Engineer: The surface this antibody Fv covers on its target, a SnoaL-like domain-containing protein, is a set of helices and adjoining loops, where nonpolar side chains lie among several acidic ones and a few arginines.

The target sequence is: MTAGAGDAAPATGPGGAQAVDKALRARSAREVFDDHLRLAAEHRFAEDLSRNVSPSCVVLERRGVFRGHAGVGELARLLEEELPGARYAYTNRLVEGRVAFLEWTAQVEGVRVRDGADSFLIEQGWIVAQTIHYTLERVDGGADRPAGP

The starting design is: VH: DVQLQESGPSLVKPSQTLSLTCSVTGDSFLAYRWSWIRKFPGNRLEYMGYVKYDGKTYYNPSLKSRISITRDTSKNQYYLDLNSVTTEDTATYYCANDFGDYWGQGTLVTVSA VL: DIVLTQSPATLSVTPGNSVSLSCRASQSIRRRLHWYQQKSHESPRLLIKYAWRRMSGIPSRFRGRGRGTRFRLSINSVETEDFGMYFCQQRKSKNITFGGGTKLEIK

In silico complex, binder last:
């Protein structure tokens, strides 16, 4: 099974899609987690869902439980509402067995997150569960000016 | 990756229903809301509405009495029906996801006797 | 409805020069303002989300700024491939609206 399936353009001919899927399901938790983080950082949401997120995935966070790709899509909209156009940074990444852990920060005009933390359960080449924790903080003086790069 | 393609008639008579199909490729169909946008002669864009994975919709109030957007999740397709068209409905019709980063190529629909 | 007014309607520029396009909202939309480019015979292309965030693959000569009711799209050192229509869009309300557009054309 080729580990490069996540980085190479997938085959588009007959049979090539099935071979790519089989390779994706054979990946280690570390391979899935790293691919997920890369695609998330590149804003490639549709590809991340297809490659990494189980159709039966559950995500738990302060508002409740989000199920499947439809639930993940709705959660993505809620996060965009809270952090519209935010710049994200991944500050710690750990993988042990089937479990991955991520710490992150985010900033957008007037709002930041300094304590972002996610846990992932990864099985058979899929993210099957995720928890997300973060606190929204208003930046001093409100939303005065956007932080530039 | 996601690709969208509009299909349907290019000519519709006044008082008829304009019906279009958008075909979507990829595994992300359930995760997005699927929109219709039209561009009139003279380059004015109008957002028409969207449909969610569960069939719930939002419609532009200016079209609410005439528009229906539906979907078939087994075919990765969603549809526009616009009733009782007039020549003022002549436009290029686009399908797009709700974030606006994937668009179809557009299809010109002319409403003419 | 939230009305977006774009100005100027047409902007003529010599390649290599810089331009700034304006979009004004009838009420505060915070930073929920997006910019699209549409060249002849093409679909709209999303350039900038949330007033400032460039989409992947968009050249750095495109920069957005603004919040509240006043927004600008700057293009530094305009290239020939940049000519076409530019639209702003607000997504503050469910009744999404577009500006009337600015045509960027060669001088």
């Amino acid at each position: 099974m080729t580990a490069g399936a996540g980085d190479a353009a997938p085959a588009t001919g007959p049979g090539g899609a099935q071979a790519v899927d089989k390779a994706l399901r054979a990946r280690s938790a570390r391979e899935v987690f790293d691919d997920h983080l890369r695609l998330a950082a590149e804003h490639r949401f549709a590809e991340d869902l297809s490659r990494n997120v189980s159709p039966s995935c559950v995500v738990l966070e302060r508002r409740g439980v989000f199920r499947g790709h439809a639930g993940v899509g709705e959660l993505a909209r809620l996060l965009e509402e809270e952090l519209p156009g935010a710049r994200y940074a991944y500050t710690n990444r750990l993988v042990e067995g089937r479990v991955a852990f991520l710490e992150w920060t985010a900033q957008v005009e007037g709002v930041r997150v300094r304590d972002g933390a996610d846990s992932f359960l990864i099985e058979q080449g899929w993210i099957v569960a995720q928890t997300i924790h973060y606190t929204l903080e208003r930046v001093d003086g409100g939303a005065d000016r956007p932080a530039g790069p | 990756d996601v690709q969208l393609q509009e299909s349907g008639p290019s000519l519709v008579k006044p008082s008829q229903t304009l019906s279009l199909t958008c075909s979507v490729t990829g595994d992300s169909f359930l995760a997005y809301r699927w929109s219709w946008i039209r561009k009139f002669p003279g380059n004015r864009l109008e957002y028409m509405g969207y449909v969610k994975y569960d069939g719930k919709t939002y419609y532009n109030p200016s079209l609410k009495s005439r528009i229906s957007i539906t979907r078939d999740t087994s075919k990765n397709q969603y549809y526009l029906d616009l009733n009782s068209v007039t020549t003022e409905d002549t436009a290029t019709y686009y399908c797009a996801n709700d974030f606006g980063d994937y668009w179809g190529q557009g299809t010109l629909v002319t409403v003419s006797a | 409805d939230i009305v977006l007014t774009q100005s100027p309607a047409t902007l003529s520029v010599t390649p290599g020069n810089s331009v700034s396009l304006s979009c004004r909202a009838s009420q505060s939309i915070r930073r929920r303002l997006h910019w699209y480019q549409q060249k002849s015979h093409e679909s709209p292309r999303l350039l900038i989300k949330y007033a400032w965030r460039r989409m992947s693959g968009i050249p750095s000569r495109f920069r957005g700024r603004g919040r509240g009711t006043r927004f600008r799209l700057s293009i530094n050192s305009v290239e020939t491939e940049d000519f076409g229509m530019y639209f702003c869009q607000q997504r503050k309300s469910k009744n999404i609206t577009f500006g009337g557009g600015t045509k960027l054309e060669i001088k």

Analyst: The structures and binding effects here all come from a model, with nothing measured in an experiment. H: and L: mark the binder's heavy and light chains, and residues without a prefix belong to the target. Numbering is sequential along each chain.

Engineer: The first trial is H:Asp98→Glu in CDR-H3, where the aspartate forms a salt bridge with Arg77 on a target helix. What happens?

Analyst: The variant is predicted to bind far more weakly than the start, and it has no reliable pose. The charge is unchanged, so the extra methylene probably puts the carboxylate in a poor position.

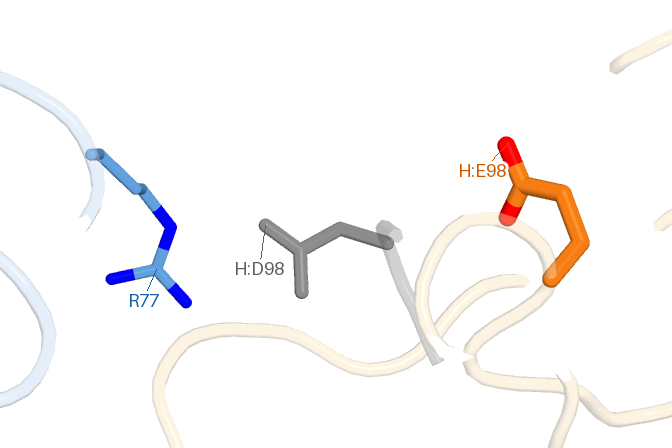
H:Asp98→Glu laid onto the earlier pose beside Arg77, with the old side chain gray, the new one orange and the target blue. Throughout, dashed lines are the polar contacts of just the one model drawn; the text follows the consensus of the predictions, so the two can differ.

Engineer: What about L:Arg32→Lys in CDR-L1? The arginine makes a salt bridge with Glu81 and a hydrogen bond to its backbone.

Analyst: That ranks far lower, with no dependable placement on the target. Lysine has fewer hydrogen-bond donors and may be unable to serve both roles in this starting arrangement.

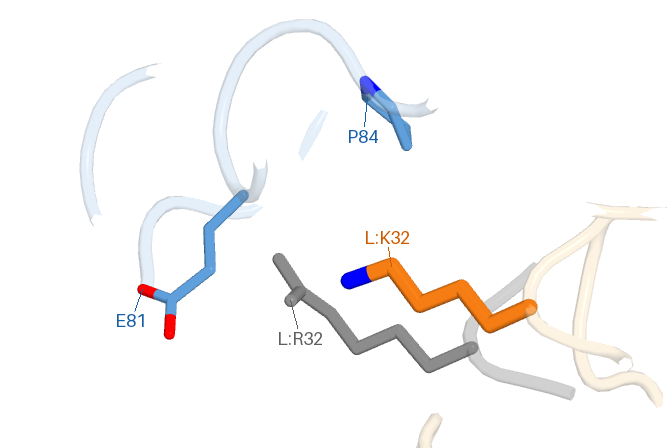
L:Arg32→Lys with target Glu81 and Pro84.

Engineer: H:Phe99 in CDR-H3 rests against Arg77. How does H:Phe99→Ile fare?

Analyst: It is expected to reduce affinity sharply, and the binding geometry becomes uncertain. A flat ring can lie along an arginine, which branched isoleucine probably cannot imitate.

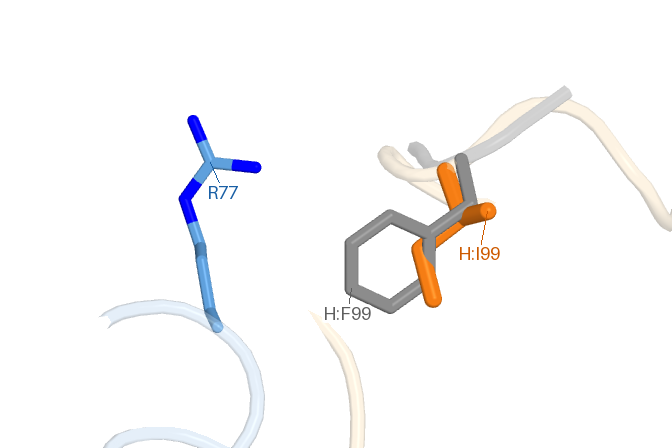
H:Phe99→Ile beside target Arg77.

Engineer: And H:Tyr32→Met in CDR-H1, where the tyrosine lies against the helical residues Phe45 and Ala46?

Analyst: This is computed to be strongly unfavorable. No trustworthy pose emerges, but I infer that this nonpolar patch suits a broad, rigid ring better than a flexible chain.

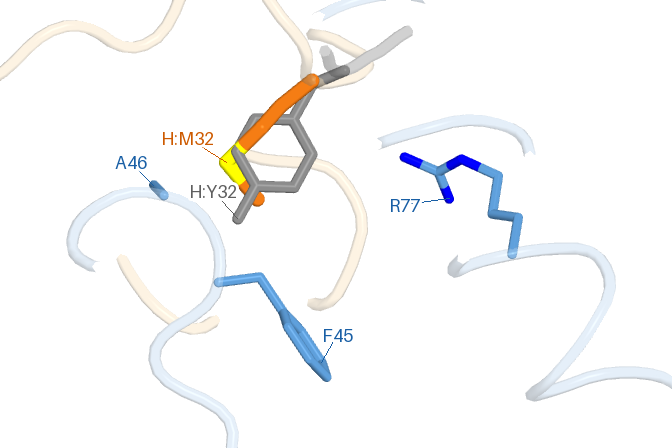
H:Tyr32→Met with target Phe45, Ala46 and Arg77.

Engineer: The next trial pairs H:Tyr102→Gln in CDR-H3 with L:Arg31→Phe in CDR-L1. The tyrosine only grazes Ala46, while the arginine lies against Glu109 and forms a salt bridge with it.

Analyst: The pair ranks far lower and cannot be placed reliably, so the start remains the current lead. Losing the salt bridge is a plausible cause, though the two effects cannot be separated.

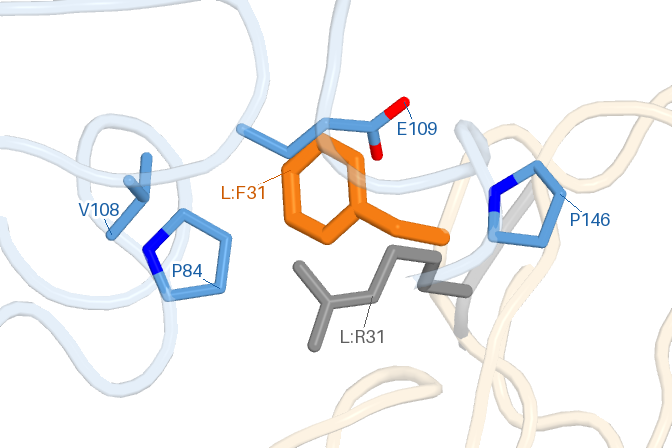
L:Arg31→Phe among target Pro84, Val108, Glu109 and Pro146.

Engineer: What does H:Ser28→Thr do? This CDR-H1 serine touches Ala46.

Analyst: It is expected to enhance affinity, and the variant becomes the current lead. Threonine keeps Ala46 and also reaches Leu49, so its added methyl probably covers more of the nonpolar helix face. The pose shifts, bringing H:Phe99 against Phe45, while H:Ala31 loses its packing with Phe45 and L:Arg31 its packing with Glu109.

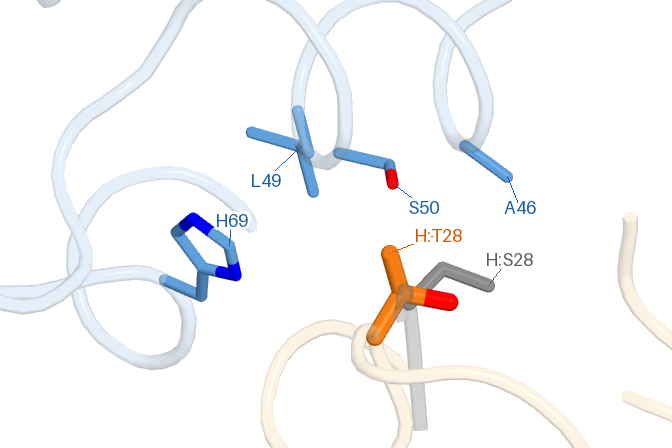
H:Ser28→Thr with target Ala46, Leu49, Ser50 and His69.

Engineer: H:Asp98 still pairs with Arg77. What does H:Asp98→Glu give on this background?

Analyst: Again the variant is expected to be a much weaker binder, without a settled pose. The same result on two backgrounds suggests that this salt bridge needs the shorter acid.

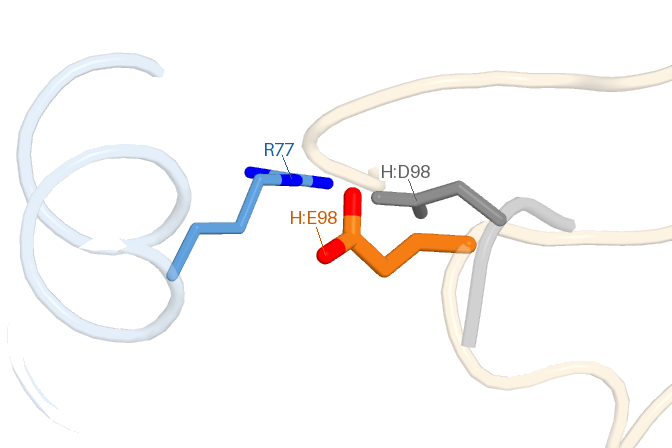
H:Asp98→Glu laid onto the earlier pose, with target Arg77.

Engineer: How about L:Ile96→Leu in CDR-L3? The isoleucine has no consistent contact with the target.

Analyst: It ranks higher and is carried forward alongside H:Thr28. Leucine makes no lasting target contact either, so the contacts do not explain the gain.

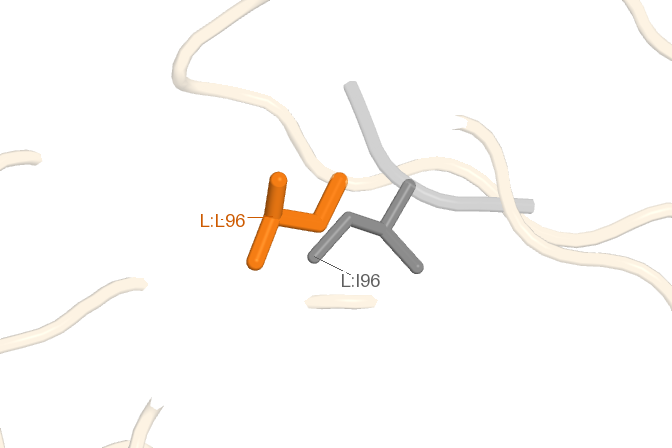
L:Ile96→Leu, with no target residue near enough to draw.

Engineer: Now H:Lys52→Tyr in CDR-H2 comes with L:Arg32→His. The lysine just brushes Glu74, and the arginine holds Glu81 by both side chain and backbone.

Analyst: Together they are predicted to weaken binding greatly, leaving the pose unresolved. Each removes a positive charge near a target glutamate, so either or both could be responsible.

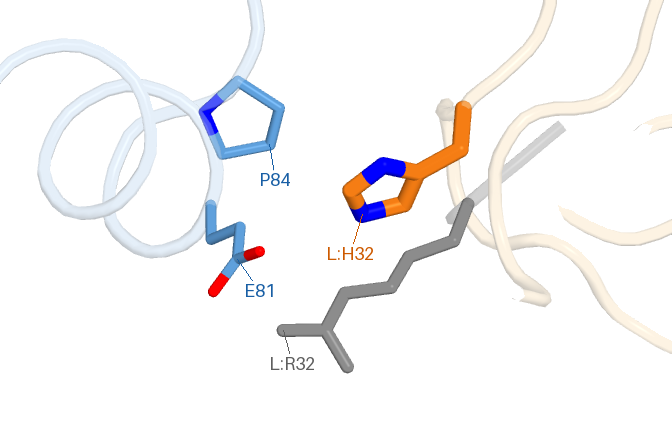
L:Arg32→His beside target Glu81 and Pro84.

Engineer: What of H:Phe99→Tyr with L:Arg30→Lys? The phenylalanine now touches both Phe45 and Arg77, while the CDR-L1 arginine has no stable target contact.

Analyst: That combination ranks far below the current lead. In a shifted pose, the tyrosine keeps Arg77 but loses Phe45, and H:Asp27 loses a hydrogen bond to Ser50. L:Lys30 meets Asp144 and hydrogen-bonds to it through its own backbone. The added hydroxyl may fit poorly near Phe45, but this trial does not isolate it.

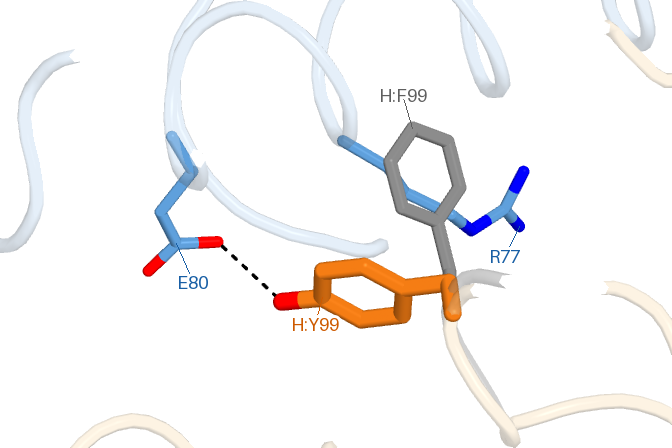
H:Phe99→Tyr with target Arg77 and Glu80, the old binder laid onto the new pose.

Engineer: Another pair is H:Tyr32→Val and L:Arg53→Ser. The tyrosine covers Phe45 and Ala46. The arginine, in CDR-L2, hydrogen-bonds to His43 and rests against it and Gly85.

Analyst: The variant is predicted to bind much more weakly, and its placement is uncertain. Both side chains shrink, probably giving up contact area. That agrees with the methionine result at H:Tyr32, though the serine may contribute too.

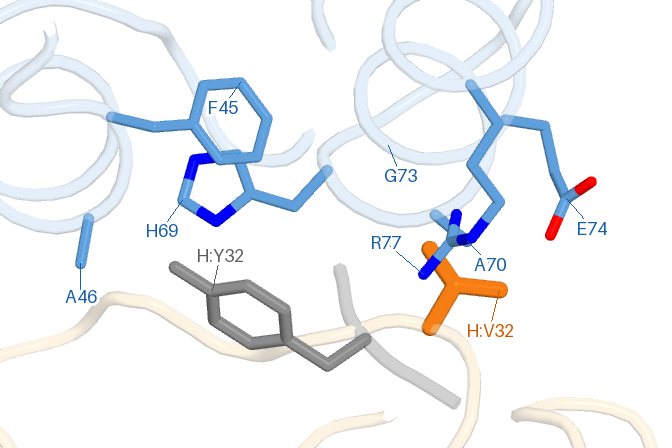
H:Tyr32→Val laid onto the earlier pose, among target residues including Phe45, Ala46, His69 and Arg77.

Engineer: And H:Asp27→Tyr with L:Arg53→Gly? The CDR-H1 aspartate touches and hydrogen-bonds to Ser50, and the arginine has those same His43 and Gly85 contacts.

Analyst: This is computed to be highly unfavorable. Neither new residue keeps a steady hold on the target, and as the pose moves, H:Thr28 leaves Leu49 and H:Phe99 leaves Phe45. The cost may come from these combined losses, and it cannot be assigned to one substitution.

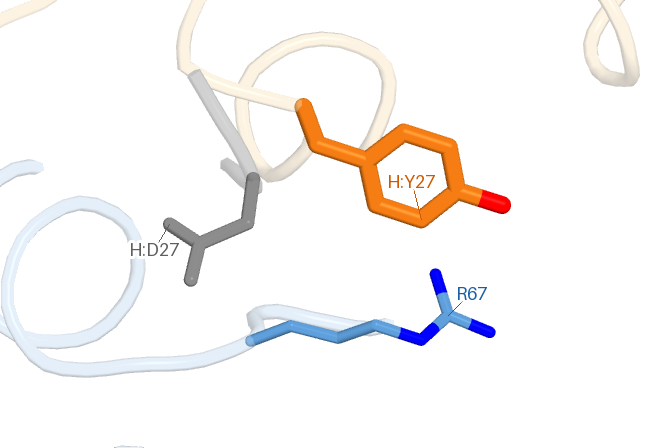
H:Asp27→Tyr with target Arg67, the old binder laid onto the new pose.

Engineer: Next come H:Arg33→His in CDR-H1 and L:Lys49→Arg in the framework. H:Arg33 forms a salt bridge with Glu74 and lies against the similarly charged Arg77. The lysine makes only glancing contact with Glu80.

Analyst: This design is predicted to bind more tightly, and both substitutions join the current lead. The pose adjusts, with histidine hydrogen-bonding to Glu74 and Arg77 while still resting against the latter. L:Arg49 takes over the packing and hydrogen bond with His43 from L:Arg53. Relief of charge repulsion at Arg77 may help, as may the longer reach toward His43, but their shares are unknown.

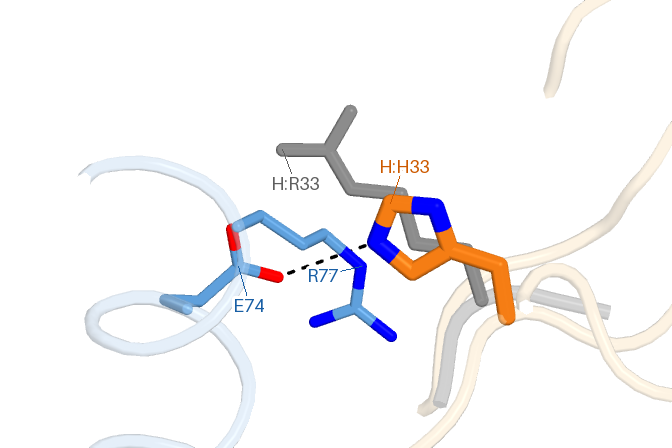
H:Arg33→His with target Glu74 and Arg77.

Engineer: What happens with H:Phe99→Val plus L:Tyr50→Asp? The phenylalanine contacts Phe45 and Arg77, and the CDR-L2 tyrosine lies across Glu80, Pro84 and Gly85.

Analyst: A large drop in affinity is expected, and no credible pose results. Two aromatic surfaces disappear, and the new acid could repel Glu80. Any of these might account for the drop.

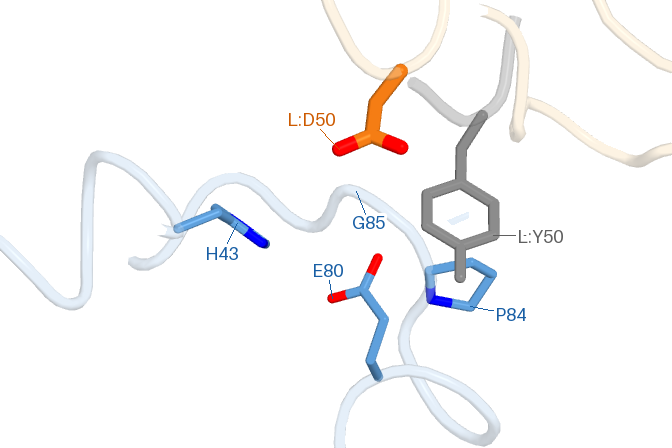
L:Tyr50→Asp among target His43, Glu80, Pro84 and Gly85.

Engineer: How does H:Asp27→Phe do alone? In the current lead, the aspartate touches and hydrogen-bonds to Ser50, and its backbone bonds to His69.

Analyst: It ranks about the same and is not adopted. The pose shifts, and phenylalanine rests on Ser50 without either hydrogen bond. Those bonds seem dispensable, or perhaps the ring's packing offsets their loss.

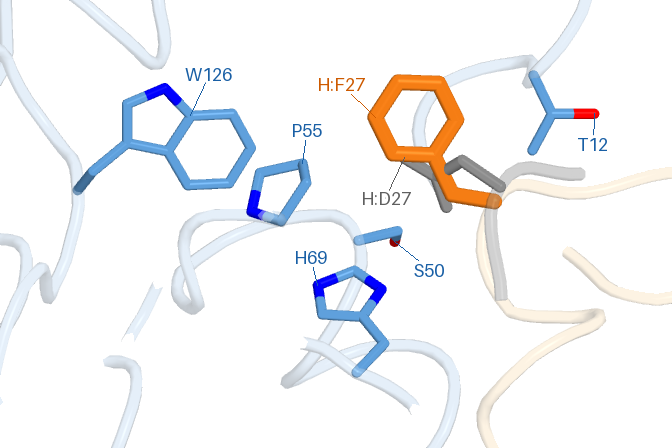
H:Asp27→Phe with target Thr12, Ser50, Pro55, His69 and Trp126.

Engineer: And H:Ala31→Leu in CDR-H1? The alanine sits against His69, and its backbone hydrogen-bonds to Arg77.

Analyst: The variant is expected to be a far weaker binder. Leucine keeps the backbone bond and trades His69 for Phe45 and Leu49, but the pose moves. H:Thr28 loses Leu49, and the hydrogen bonds from H:Asp27 to Ser50 and from H:His33 to Glu74 disappear. The added bulk probably pushes the loop out of place.

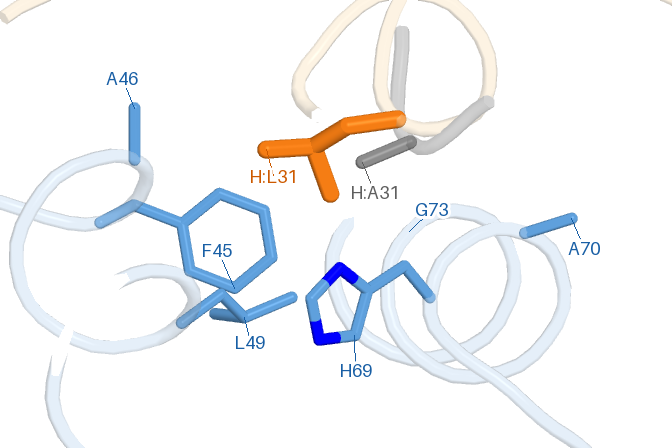
H:Ala31→Leu among target residues including Phe45, Leu49 and His69.

Engineer: What does L:Arg32→Lys do in the current lead? Here the arginine bonds to the backbone of Glu81 and touches Pro84.

Analyst: Predicted affinity is essentially unchanged, so arginine stays. Lysine lies against Glu81 and Pro84 and forms a salt bridge with the glutamate. The shifted pose adds hydrogen bonds from L:Trp52 to the Gly85 backbone and from L:Arg53 to His43, which may compensate for the lost backbone bond. The same substitution ranks far lower in the starting design, so its effect appears to depend on the surrounding interface.

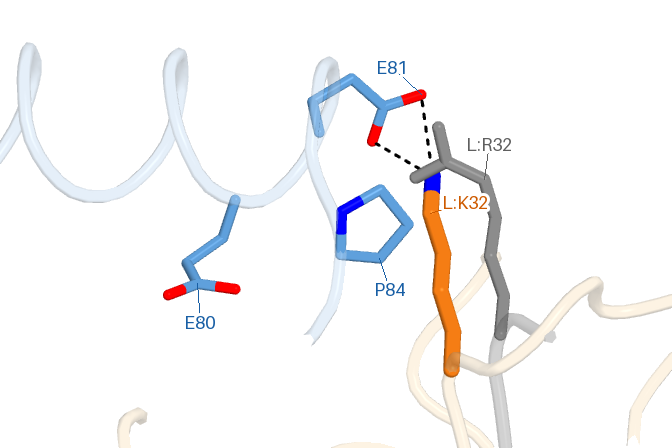
L:Arg32→Lys beside target Glu80, Glu81 and Pro84.

Engineer: Which design comes out best overall?

Analyst: The one carrying H:Ser28→Thr, H:Arg33→His, L:Lys49→Arg and L:Ile96→Leu. It is predicted to bind far more tightly than the start, and its interface is modelled with confidence.

Its sequence is: VH: DVQLQESGPSLVKPSQTLSLTCSVTGDTFLAYHWSWIRKFPGNRLEYMGYVKYDGKTYYNPSLKSRISITRDTSKNQYYLDLNSVTTEDTATYYCANDFGDYWGQGTLVTVSA VL: DIVLTQSPATLSVTPGNSVSLSCRASQSIRRRLHWYQQKSHESPRLLIRYAWRRMSGIPSRFRGRGRGTRFRLSINSVETEDFGMYFCQQRKSKNLTFGGGTKLEIK

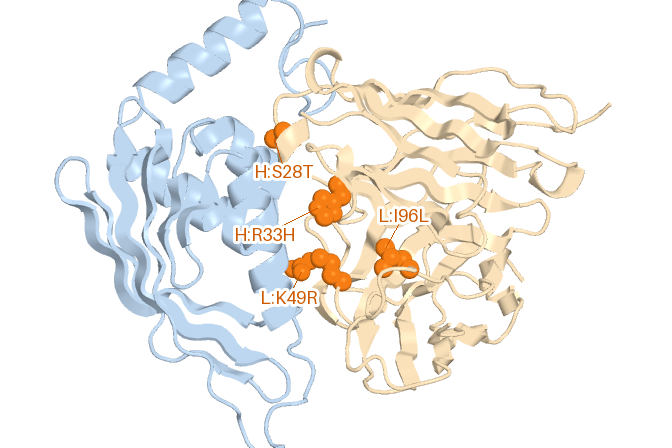
The final complex, with the target pale blue, the binder pale orange and the side chains that differ from the start as orange spheres.

Engineer: So what does this target want from a binder?

Analyst: Around Arg77, the predictions favor a short acid at H:Asp98, a plain aromatic ring at H:Phe99 and probably a neutral hydrogen-bonding partner at H:His33. On the patch formed by Phe45, Ala46 and Leu49, they favor the ring of H:Tyr32 and the modest bulk of H:Thr28, with nearby H:Ala31 kept small.

On the light chain, the favored design sets L:Arg31 and L:Arg67 against the acidic loop residues Glu109 and Asp144, L:Arg32 beside Glu81, L:Tyr50 over Glu80, Pro84 and Gly85, and L:Arg49 at His43. Much of that rests on paired substitutions or modelled contacts alone. L:Leu96 is also preferred, for no evident reason.

The predictions argue against lengthening the acid at Arg77, replacing the central aromatic rings with aliphatic chains, crowding the H:Ala31 site and, less certainly, removing positive charge near the target's glutamates.